Q: How can a nanobody grip a surface where greasy leucines and valines lie among charged side chains and backbone groups that need hydrogen bonds? That is the problem at this site on an RNA-binding S4 domain-containing protein from Sphingobium.

Target: MADSAPAGNHGPSLRIDKFLWFARLAKSRSMAQKMAEDGHIRLNGRRIERAHSPVRAGDLITFPHPSGVRVVRVVQLPGRRGPAPEAQTCYEELKLGN

Starting nanobody: ELQLVESGGGLVQAGGSLTVSCAASGRTSGILLMAWSRQAPGKERELVAGIDAGGGTFYADTVKGRFTISRDNAKNTLYLQMNSLKPEDTAMYYCAAVDPGRRSRGTIDPYWGQGTQVTVSG

The predicted pose of the binder on its target:
């Protein structure tokens, strides 16, 4: 299983399931895996279907949430699921709704 | 400076179709994503559809299959084709453009147009 897609393979990356879980954008890693495998996530506009899809700083992630669709830009890659203030430093939310 | 002007709103019967447009002028480079959001009276603004710089699109579940977002790069114009309209789609429709330079404490605040009203009569 490759850690990243062939195109655009420079710089550090993190699997999208880990990113969503560490950044507290998903409540569990299994939920993040299901979101990705069910085709509910877009990465830089492309629908992804694999939980191991690589995420890099600067990427746009679009995903479902009970309050509607959320869009975030990756600022940095977390190394662990830390406290909420730490997790919030990893992304910027595009404020397209209330 | 970036300006967004929506048009094409109006009154349409339920089941009908309507296209709204958003003309972008001024500085349009560096925009990460453009989107349509809507706000019904007494409700919060909600994201409807978006299209990123690479052409990837996404939709709220409430409009998926009925609405299509598109962009004409030559005209700097964003479109929202709305089909099978329902009274629940009645709202002011706002165009948004996301520029990373407008970040504020973990968010990026878009540029917004002034909106175009869509009213769907039952």
């Amino acid at each position: 299983m490759a850690d990243s897609a062939p195109a655009g393979n420079h710089g550090p990356s993190l699997r999208i399931d880990k990113f969503l879980w560490f950044a507290r954008l998903a409540k569990s890693r299994s939920m993040a895996q299901k979101m990705a495998e069910d085709g509910h996530i877009r990465l830089n506009g492309r629908r992804i279907e694999r939980a191991h899809s690589p995420v890099r700083a600067g990427d746009l992630i679009t995903f479902p949430h009970p309050s509607g669709v959320r869009v975030v830009r990756v600022v940095q890659l977390p190394g662990r699921r830390g406290p909420a203030p730490e997790a919030q430093t990893c992304y910027e939310e595009l404020k397209l709704g209330n | 400076e970036l300006q967004l002007v929506e048009s094409g709103g109006g009154l349409v019967q339920a089941g009908g179709s309507l296209t709204v447009s958003c003309a972008a002028s001024g500085r349009t480079s560096g925009i990460l994503l453009m989107a349509w959001s809507r706000q019904a009276p007494g409700k919060e603004r909600e994201l409807v559809a978006g299209i990123d710089a690479g052409g990837g699109t996404f939709y709220a579940d409430t409009v998926k299959g009925r609405f299509t977002i598109s962009r004409d790069n030559a005209k700097n114009t964003l479109y929202l084709q709305m089909n099978s309209l329902k009274p629940e789609d009645t709202a002011m429709y706002y165009c948004a453009a996301v520029d990373p330079g407008r970040r504020s404490r973990g968010t990026i605040d878009p540029y917004w147009g002034q909106g175009t009203q869509v009213t769907v009569s039952g």

A: All structures and binding outcomes here are computed, not measured. Numbering runs sequentially along each chain rather than by an antibody scheme. Each mutant of the binder is compared with the baseline, the best design so far.

Q: Assume L32S is introduced in CDR1. Is binding predicted to drop?

A: Yes, it's predicted to drop. Binder Leu32 rests against target Leu60 and Arg73. Serine hydrogen-bonds to that arginine instead, apparently a poor trade for nonpolar contact.

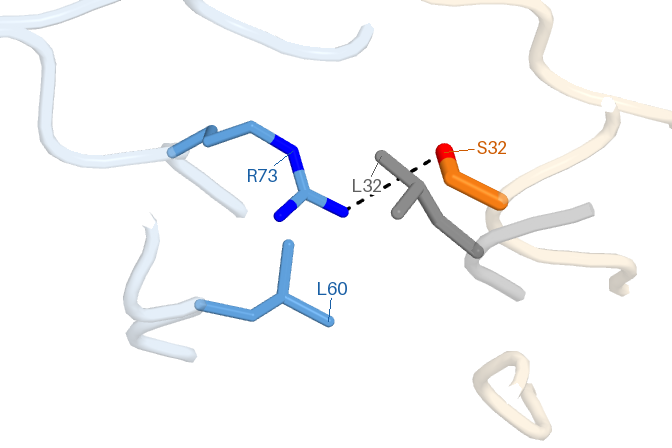
L32S beside target Leu60 and Arg73, with the old side chain gray, the new orange and target residues blue. In every panel, a dashed line is a polar contact in that particular model; the text goes by what most predictions agree on, which may be fewer bonds.

Q: Would L32V with R103L be a stronger or weaker candidate?

A: Weaker, by prediction. Valine reaches target Leu60 but not Arg73, while replacing Arg103 in CDR3 removes a salt bridge to target Glu92. Either loss could matter.

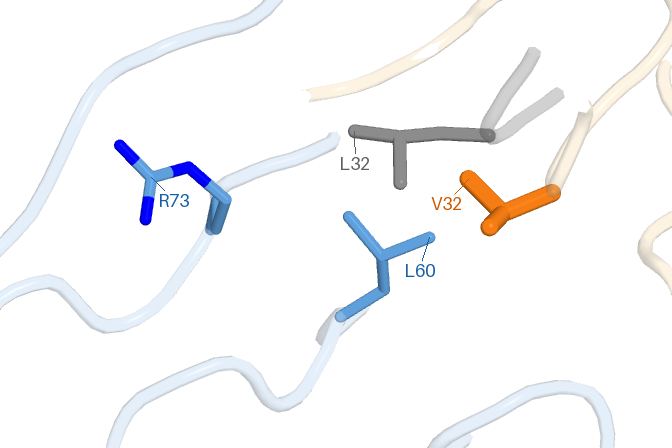
L32V beside target Leu60 and Arg73.

Q: Categorise L32T with Y59M: affinity-enhancing, reducing or neutral.

A: Strongly reducing, as modelled, with no reliable placement of the binder. Threonine is shorter and more polar than leucine, and binder Tyr59 only grazes target Val69, but their effects can't be separated.

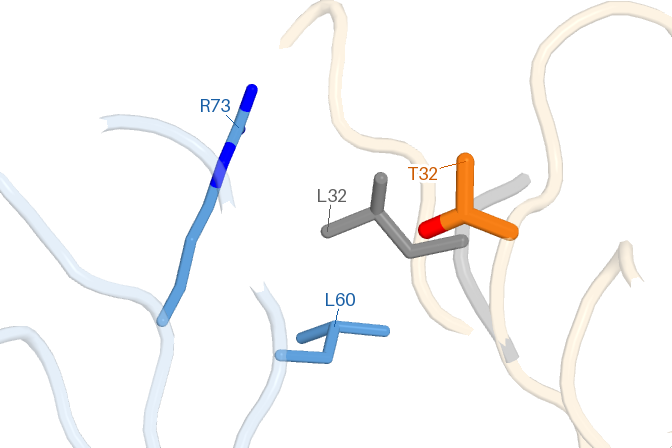
L32T overlaid on the baseline pose, near target Leu60 and Arg73.

Q: Would F58Q, V98M and R103Y likely compromise the hold?

A: Yes, severely; no convincing complex is predicted. In the baseline, binder Phe58 covers target Thr62, Val69 and Val71, and binder Val98 meets target Leu94. The changes plausibly disturb this packing while removing the salt bridge.

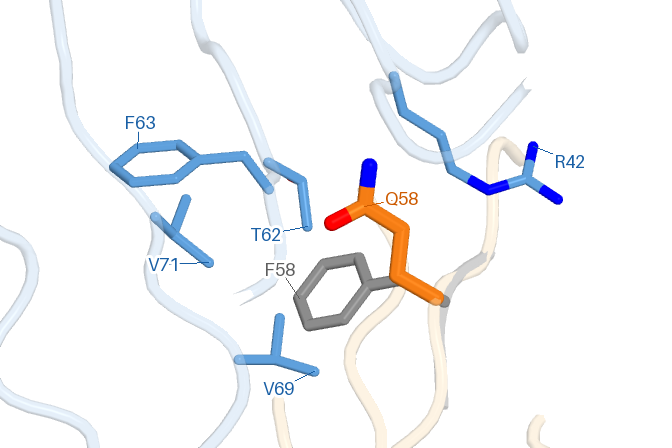
F58Q overlaid on the baseline pose, near target Thr62, Val69 and Val71.

Q: Assume D52L, P100Q and R103G. Is binding predicted to drop?

A: Yes, sharply, and the docking becomes uncertain. Binder Asp52 and Pro100 make only marginal contact, so losing the arginine's pairing with target Glu92 is a reasonable suspect.

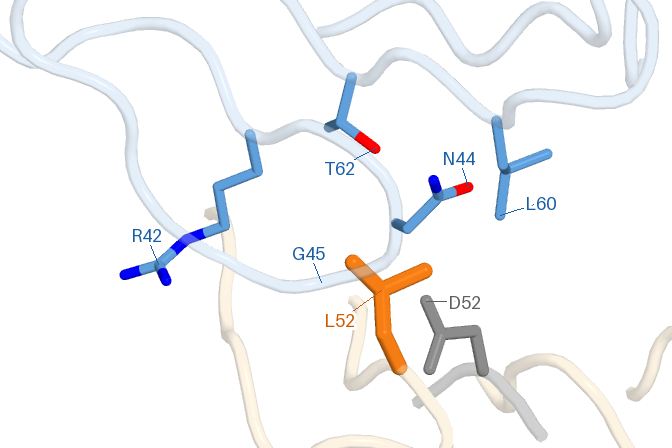
D52L beside target Asn44, Gly45 and Leu60.

Q: Would G30D with P100L be stronger or weaker?

A: Stronger, the prediction suggests, and both enter the baseline. Binder Leu100 lies against target Arg73, which proline only brushes, and binder Leu33 gains contact with target Leu96. Arginine's hydrocarbon stem can suit leucine. Binder position 30 has no lasting contact either way, though it may contribute.

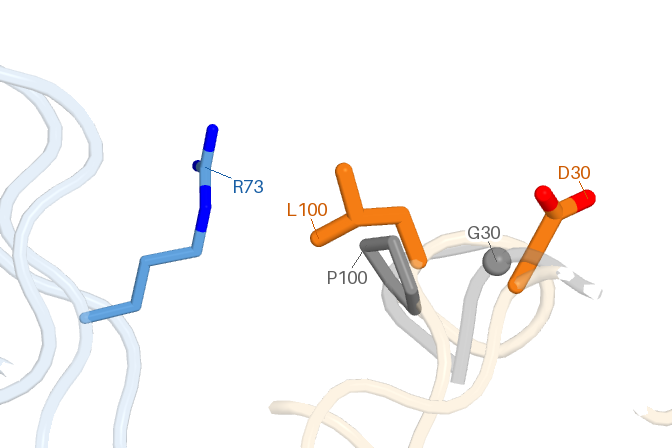
P100L and G30D, with target Arg73.

Q: How would you categorise G56H, T57R and G106H?

A: Strongly affinity-reducing, as computed. The binder shifts, losing hydrogen bonds from its Thr57 to target Arg42 and from its Gly106 to the backbone of target Glu93. Binder His56 and Asp52 now engage target Arg42, apparently without making up the loss.

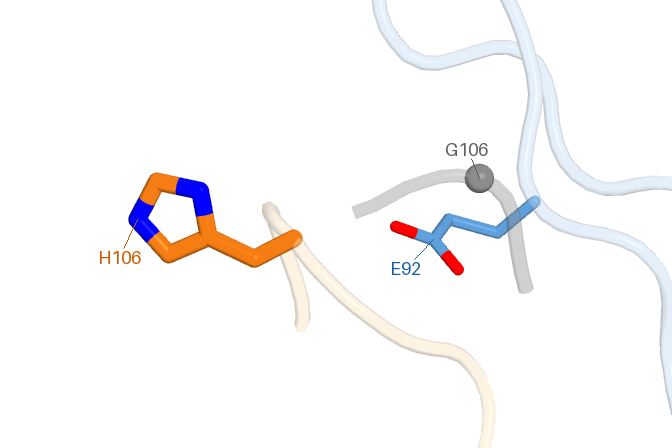
G106H near target Glu92, with the old binder overlaid on the new pose.

Q: Would D52H, G56H and D109E compromise the hold?

A: Unlikely; it's predicted to stay about level, so the baseline stands. Both histidines settle against the target loop at Gly45, but binder Asp52's hydrogen bond there disappears. Binder Glu109 preserves aspartate's salt bridge to target Lys95.

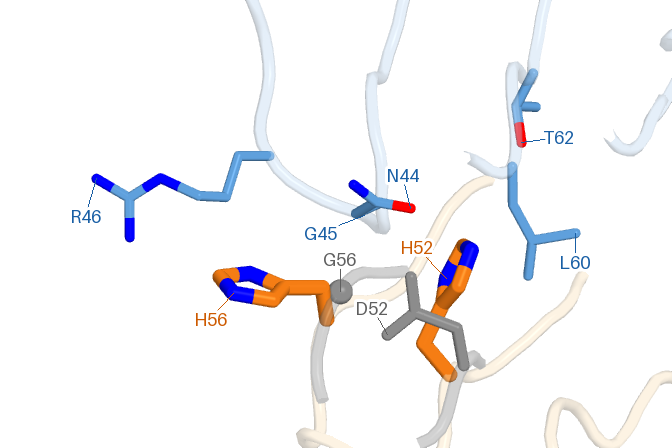
D52H and G56H beside target Gly45 and Arg46.

Q: Suppose T57D, I108W and P110W are introduced. Does predicted binding fall?

A: Yes, steeply, leaving no dependable pose. Binder Ile108 nestles among target Arg73, Glu92 and Leu94 while pairing its backbone with target Glu93 and Lys95. Binder Pro110 meets target Lys95 and Leu96. Two tryptophans may crowd this stretch.

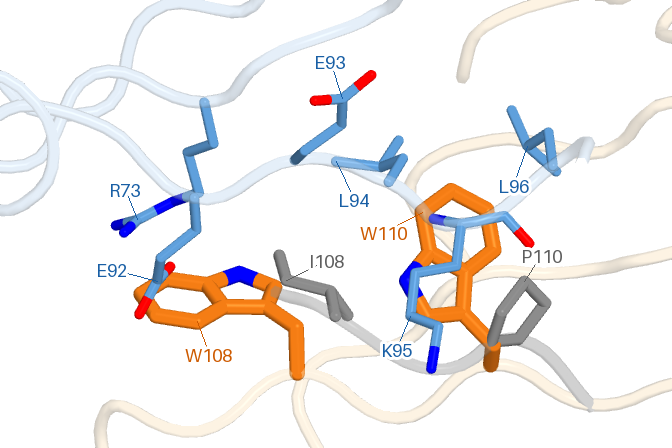
I108W and P110W overlaid on the baseline pose, along target Glu92 to Leu96.

Q: Would T57N, R103K and I108Y make a stronger or weaker candidate?

A: Much weaker in the prediction, which finds no clear binding arrangement. Lysine keeps the charge but lacks arginine's reach toward target Glu92, and tyrosine adds bulk beside the paired backbones. Neither explanation is isolated.

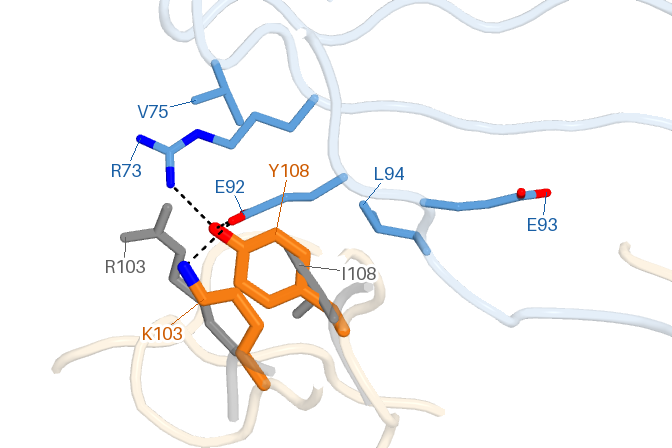
I108Y and R103K beside target Arg73, Glu92 and Leu94.

Q: Categorise L32S with I108Y.

A: Predicted to be strongly affinity-reducing. Binder Tyr108 keeps its backbone pairing and adds hydrogen bonds to target Arg73 and Glu92. However, binder Gly106 loses its bond to target Glu93, binder Leu33 leaves target Leu96, and the serine holds nothing consistently. New hydrogen bonds may not repay disturbed neighbours.

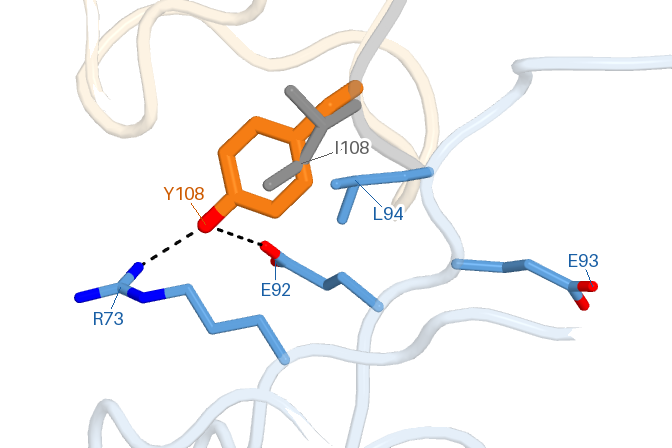
I108Y beside target Arg73, Glu92 and Leu94.

Q: Would G56R, V98I and R103S loosen the hold?

A: Yes, a large loss is expected, with no trustworthy pose. Serine cannot form the salt bridge to target Glu92, and the larger residues might fit poorly beside target Gly45 and Leu94.

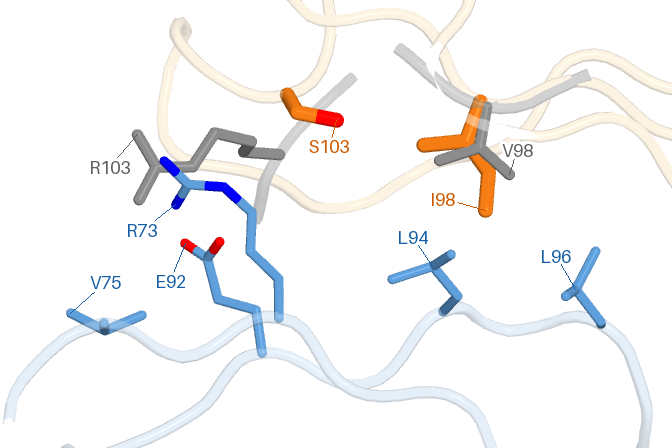
V98I and R103S overlaid on the baseline pose, near target Glu92 and Leu94.

Q: Assume I108L alone. Is binding predicted to drop?

A: No, it's predicted to rise, and the change joins the baseline. Leucine keeps the same backbone bonds and the same packing against target Arg73, Glu92 and Leu94, so the contacts don't explain the gain. Branching farther from the backbone may ease the fit.

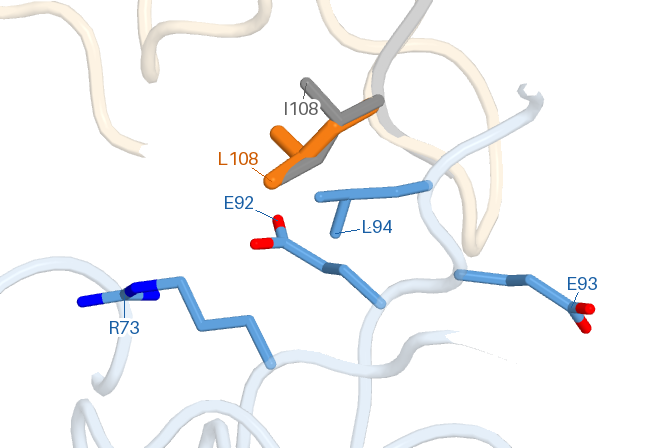
I108L beside target Arg73, Glu92 and Leu94.

Q: Is T107I with P110G a stronger or weaker candidate?

A: Weaker, as modelled. Binder Ile107 gains contact with target Lys95, but glycine gives up proline's packing against target Lys95 and Leu96, and may slacken the loop. Binder Arg103 also sits less snugly against target Glu92.

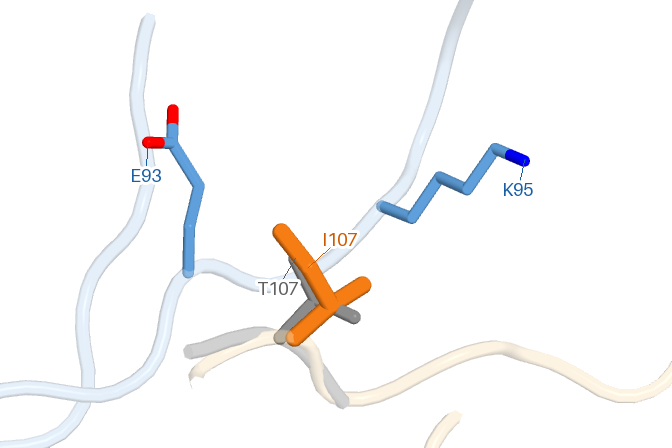
T107I beside target Glu93 and Lys95.

Q: Which category fits L32I, L33A and D52L?

A: Affinity-enhancing, by prediction, and all three carry forward. Binder Leu52 trades aspartate's hydrogen bond to target Gly45 for packing against target Asn44 and Leu60. Binder Ile32 stays peripheral, while Ala33 largely withdraws from target Leu94 and Leu96. Binder Thr57 also lets go of target Arg42, and binder Phe58 of target Val69. The new packing may outweigh these losses, though D52L also appears in a much weaker mutant, so its companions matter.

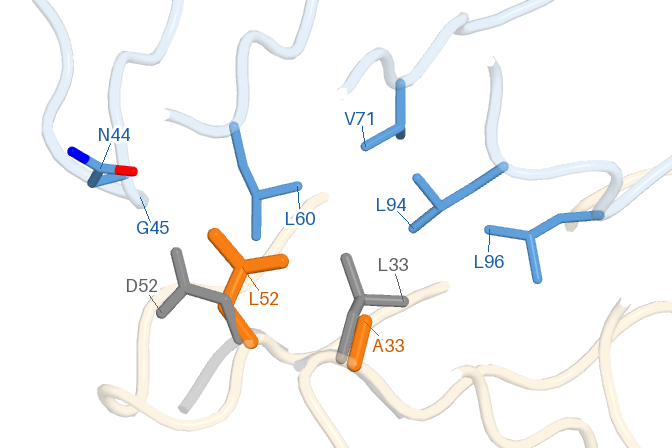
D52L and L33A with target Asn44, Leu60, Leu94 and Leu96.

Q: Would I32Y with F58W compromise the hold?

A: Yes, badly, according to the prediction. Tyrosine leans on target Leu60 and Arg73, while tryptophan keeps target Thr62 and Val71 and adds Leu60. These richer contacts don't explain the loss, though two large rings might crowd the same patch.

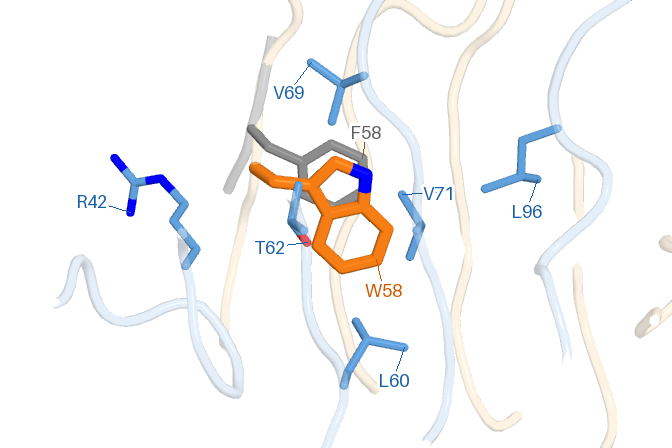
F58W beside target Leu60, Thr62 and Val71.

Q: Assume V98I, L108H and P110F. Is a drop predicted?

A: Yes, a large one, with the complex left unresolved. All three original side chains sit against target Leu94 or Leu96, where a polar histidine and extra bulk probably fit poorly.

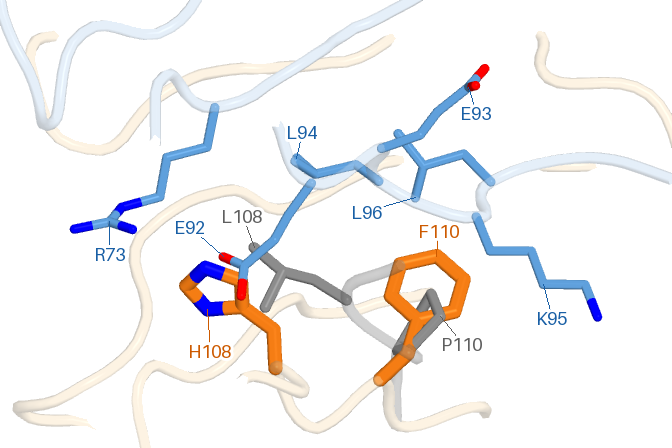
L108H and P110F overlaid on the baseline pose, along target Glu92 to Leu96.

Q: Would Y59F with D109L be stronger or weaker?

A: Neither; predicted binding seems equivalent, so they aren't kept. Either ring merely skims target Val69. Binder Leu109 and Thr107 now lie against target Lys95, and binder Phe58 reaches target Leu96, without evident benefit.

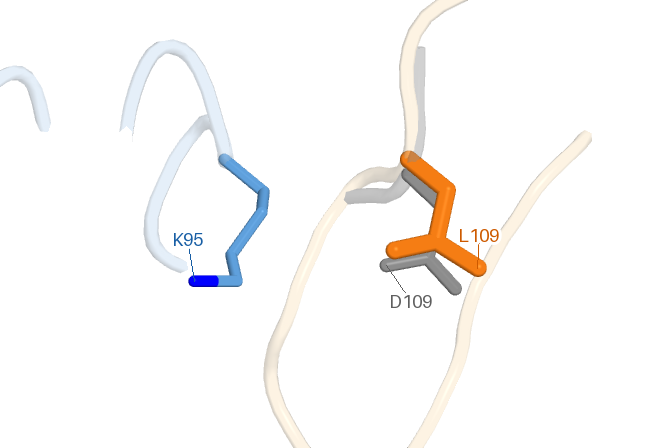
D109L beside target Lys95.

Q: Categorise S104R.

A: Roughly affinity-neutral, as computed, leaving the baseline unchanged. Neither serine nor arginine makes lasting contact with the target from this CDR3 position.

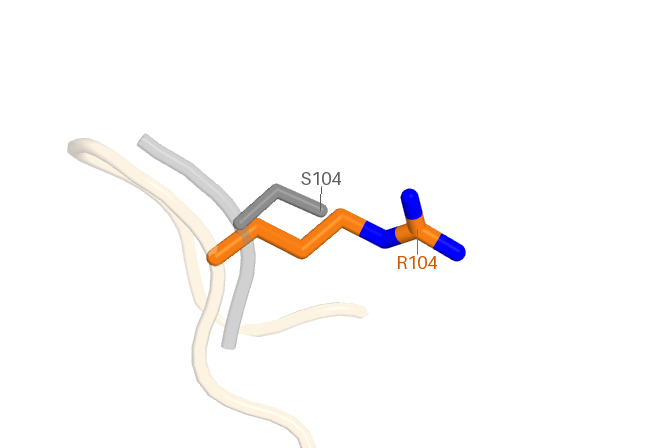
S104R, with no target residue close enough to draw.

Q: Which design comes out best overall?

A: The one carrying G30D, L32I, L33A, D52L, P100L and I108L. It is predicted to bind far better than the start, with a confidently modelled interface.

Its sequence: ELQLVESGGGLVQAGGSLTVSCAASGRTSDIIAMAWSRQAPGKERELVAGILAGGGTFYADTVKGRFTISRDNAKNTLYLQMNSLKPEDTAMYYCAAVDLGRRSRGTLDPYWGQGTQVTVSG

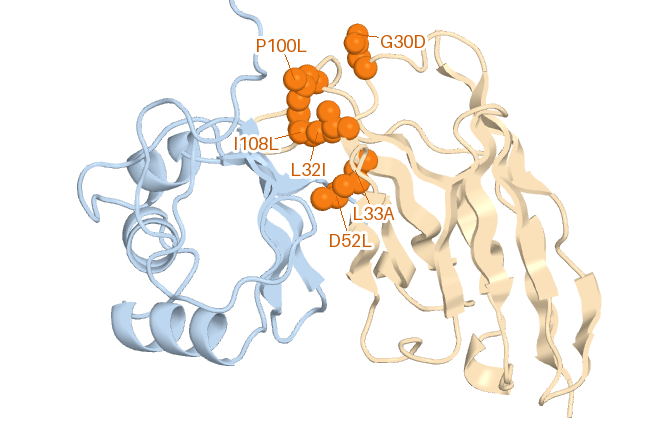
The final complex, with the target pale blue, the binder pale orange and changed side chains as orange spheres.

Q: What does this target want from a binder?

A: The predictions favor backbone pairing along the target's end segment: binder Gly106 and Leu108 with target Glu93 and Lys95, continued by the binder framework's Ser37 and Arg45 bonding to the backbone of target Leu96 and Asn98. Nonpolar groups flank these bonds. Binder Val98 and Leu108 cover target Leu94, while binder Ala35, Leu47, Pro110 and Trp112 surround target Leu96.

They also favor binder Arg103 opposite target Glu92, binder Phe58 over target Thr62 and Val71, and leucines at binder positions 52, 100 and 108, although only the last leucine's benefit is isolated. Binder position 32 seems to prefer leucine or isoleucine.

They disfavor replacing the binder's Arg103, Gly106 or Pro110, or putting rings at its positions 32 and 108, though this evidence comes from combined changes. Moderately sized side chains that preserve the backbone pairing are expected to serve better than bulk that merely adds contacts.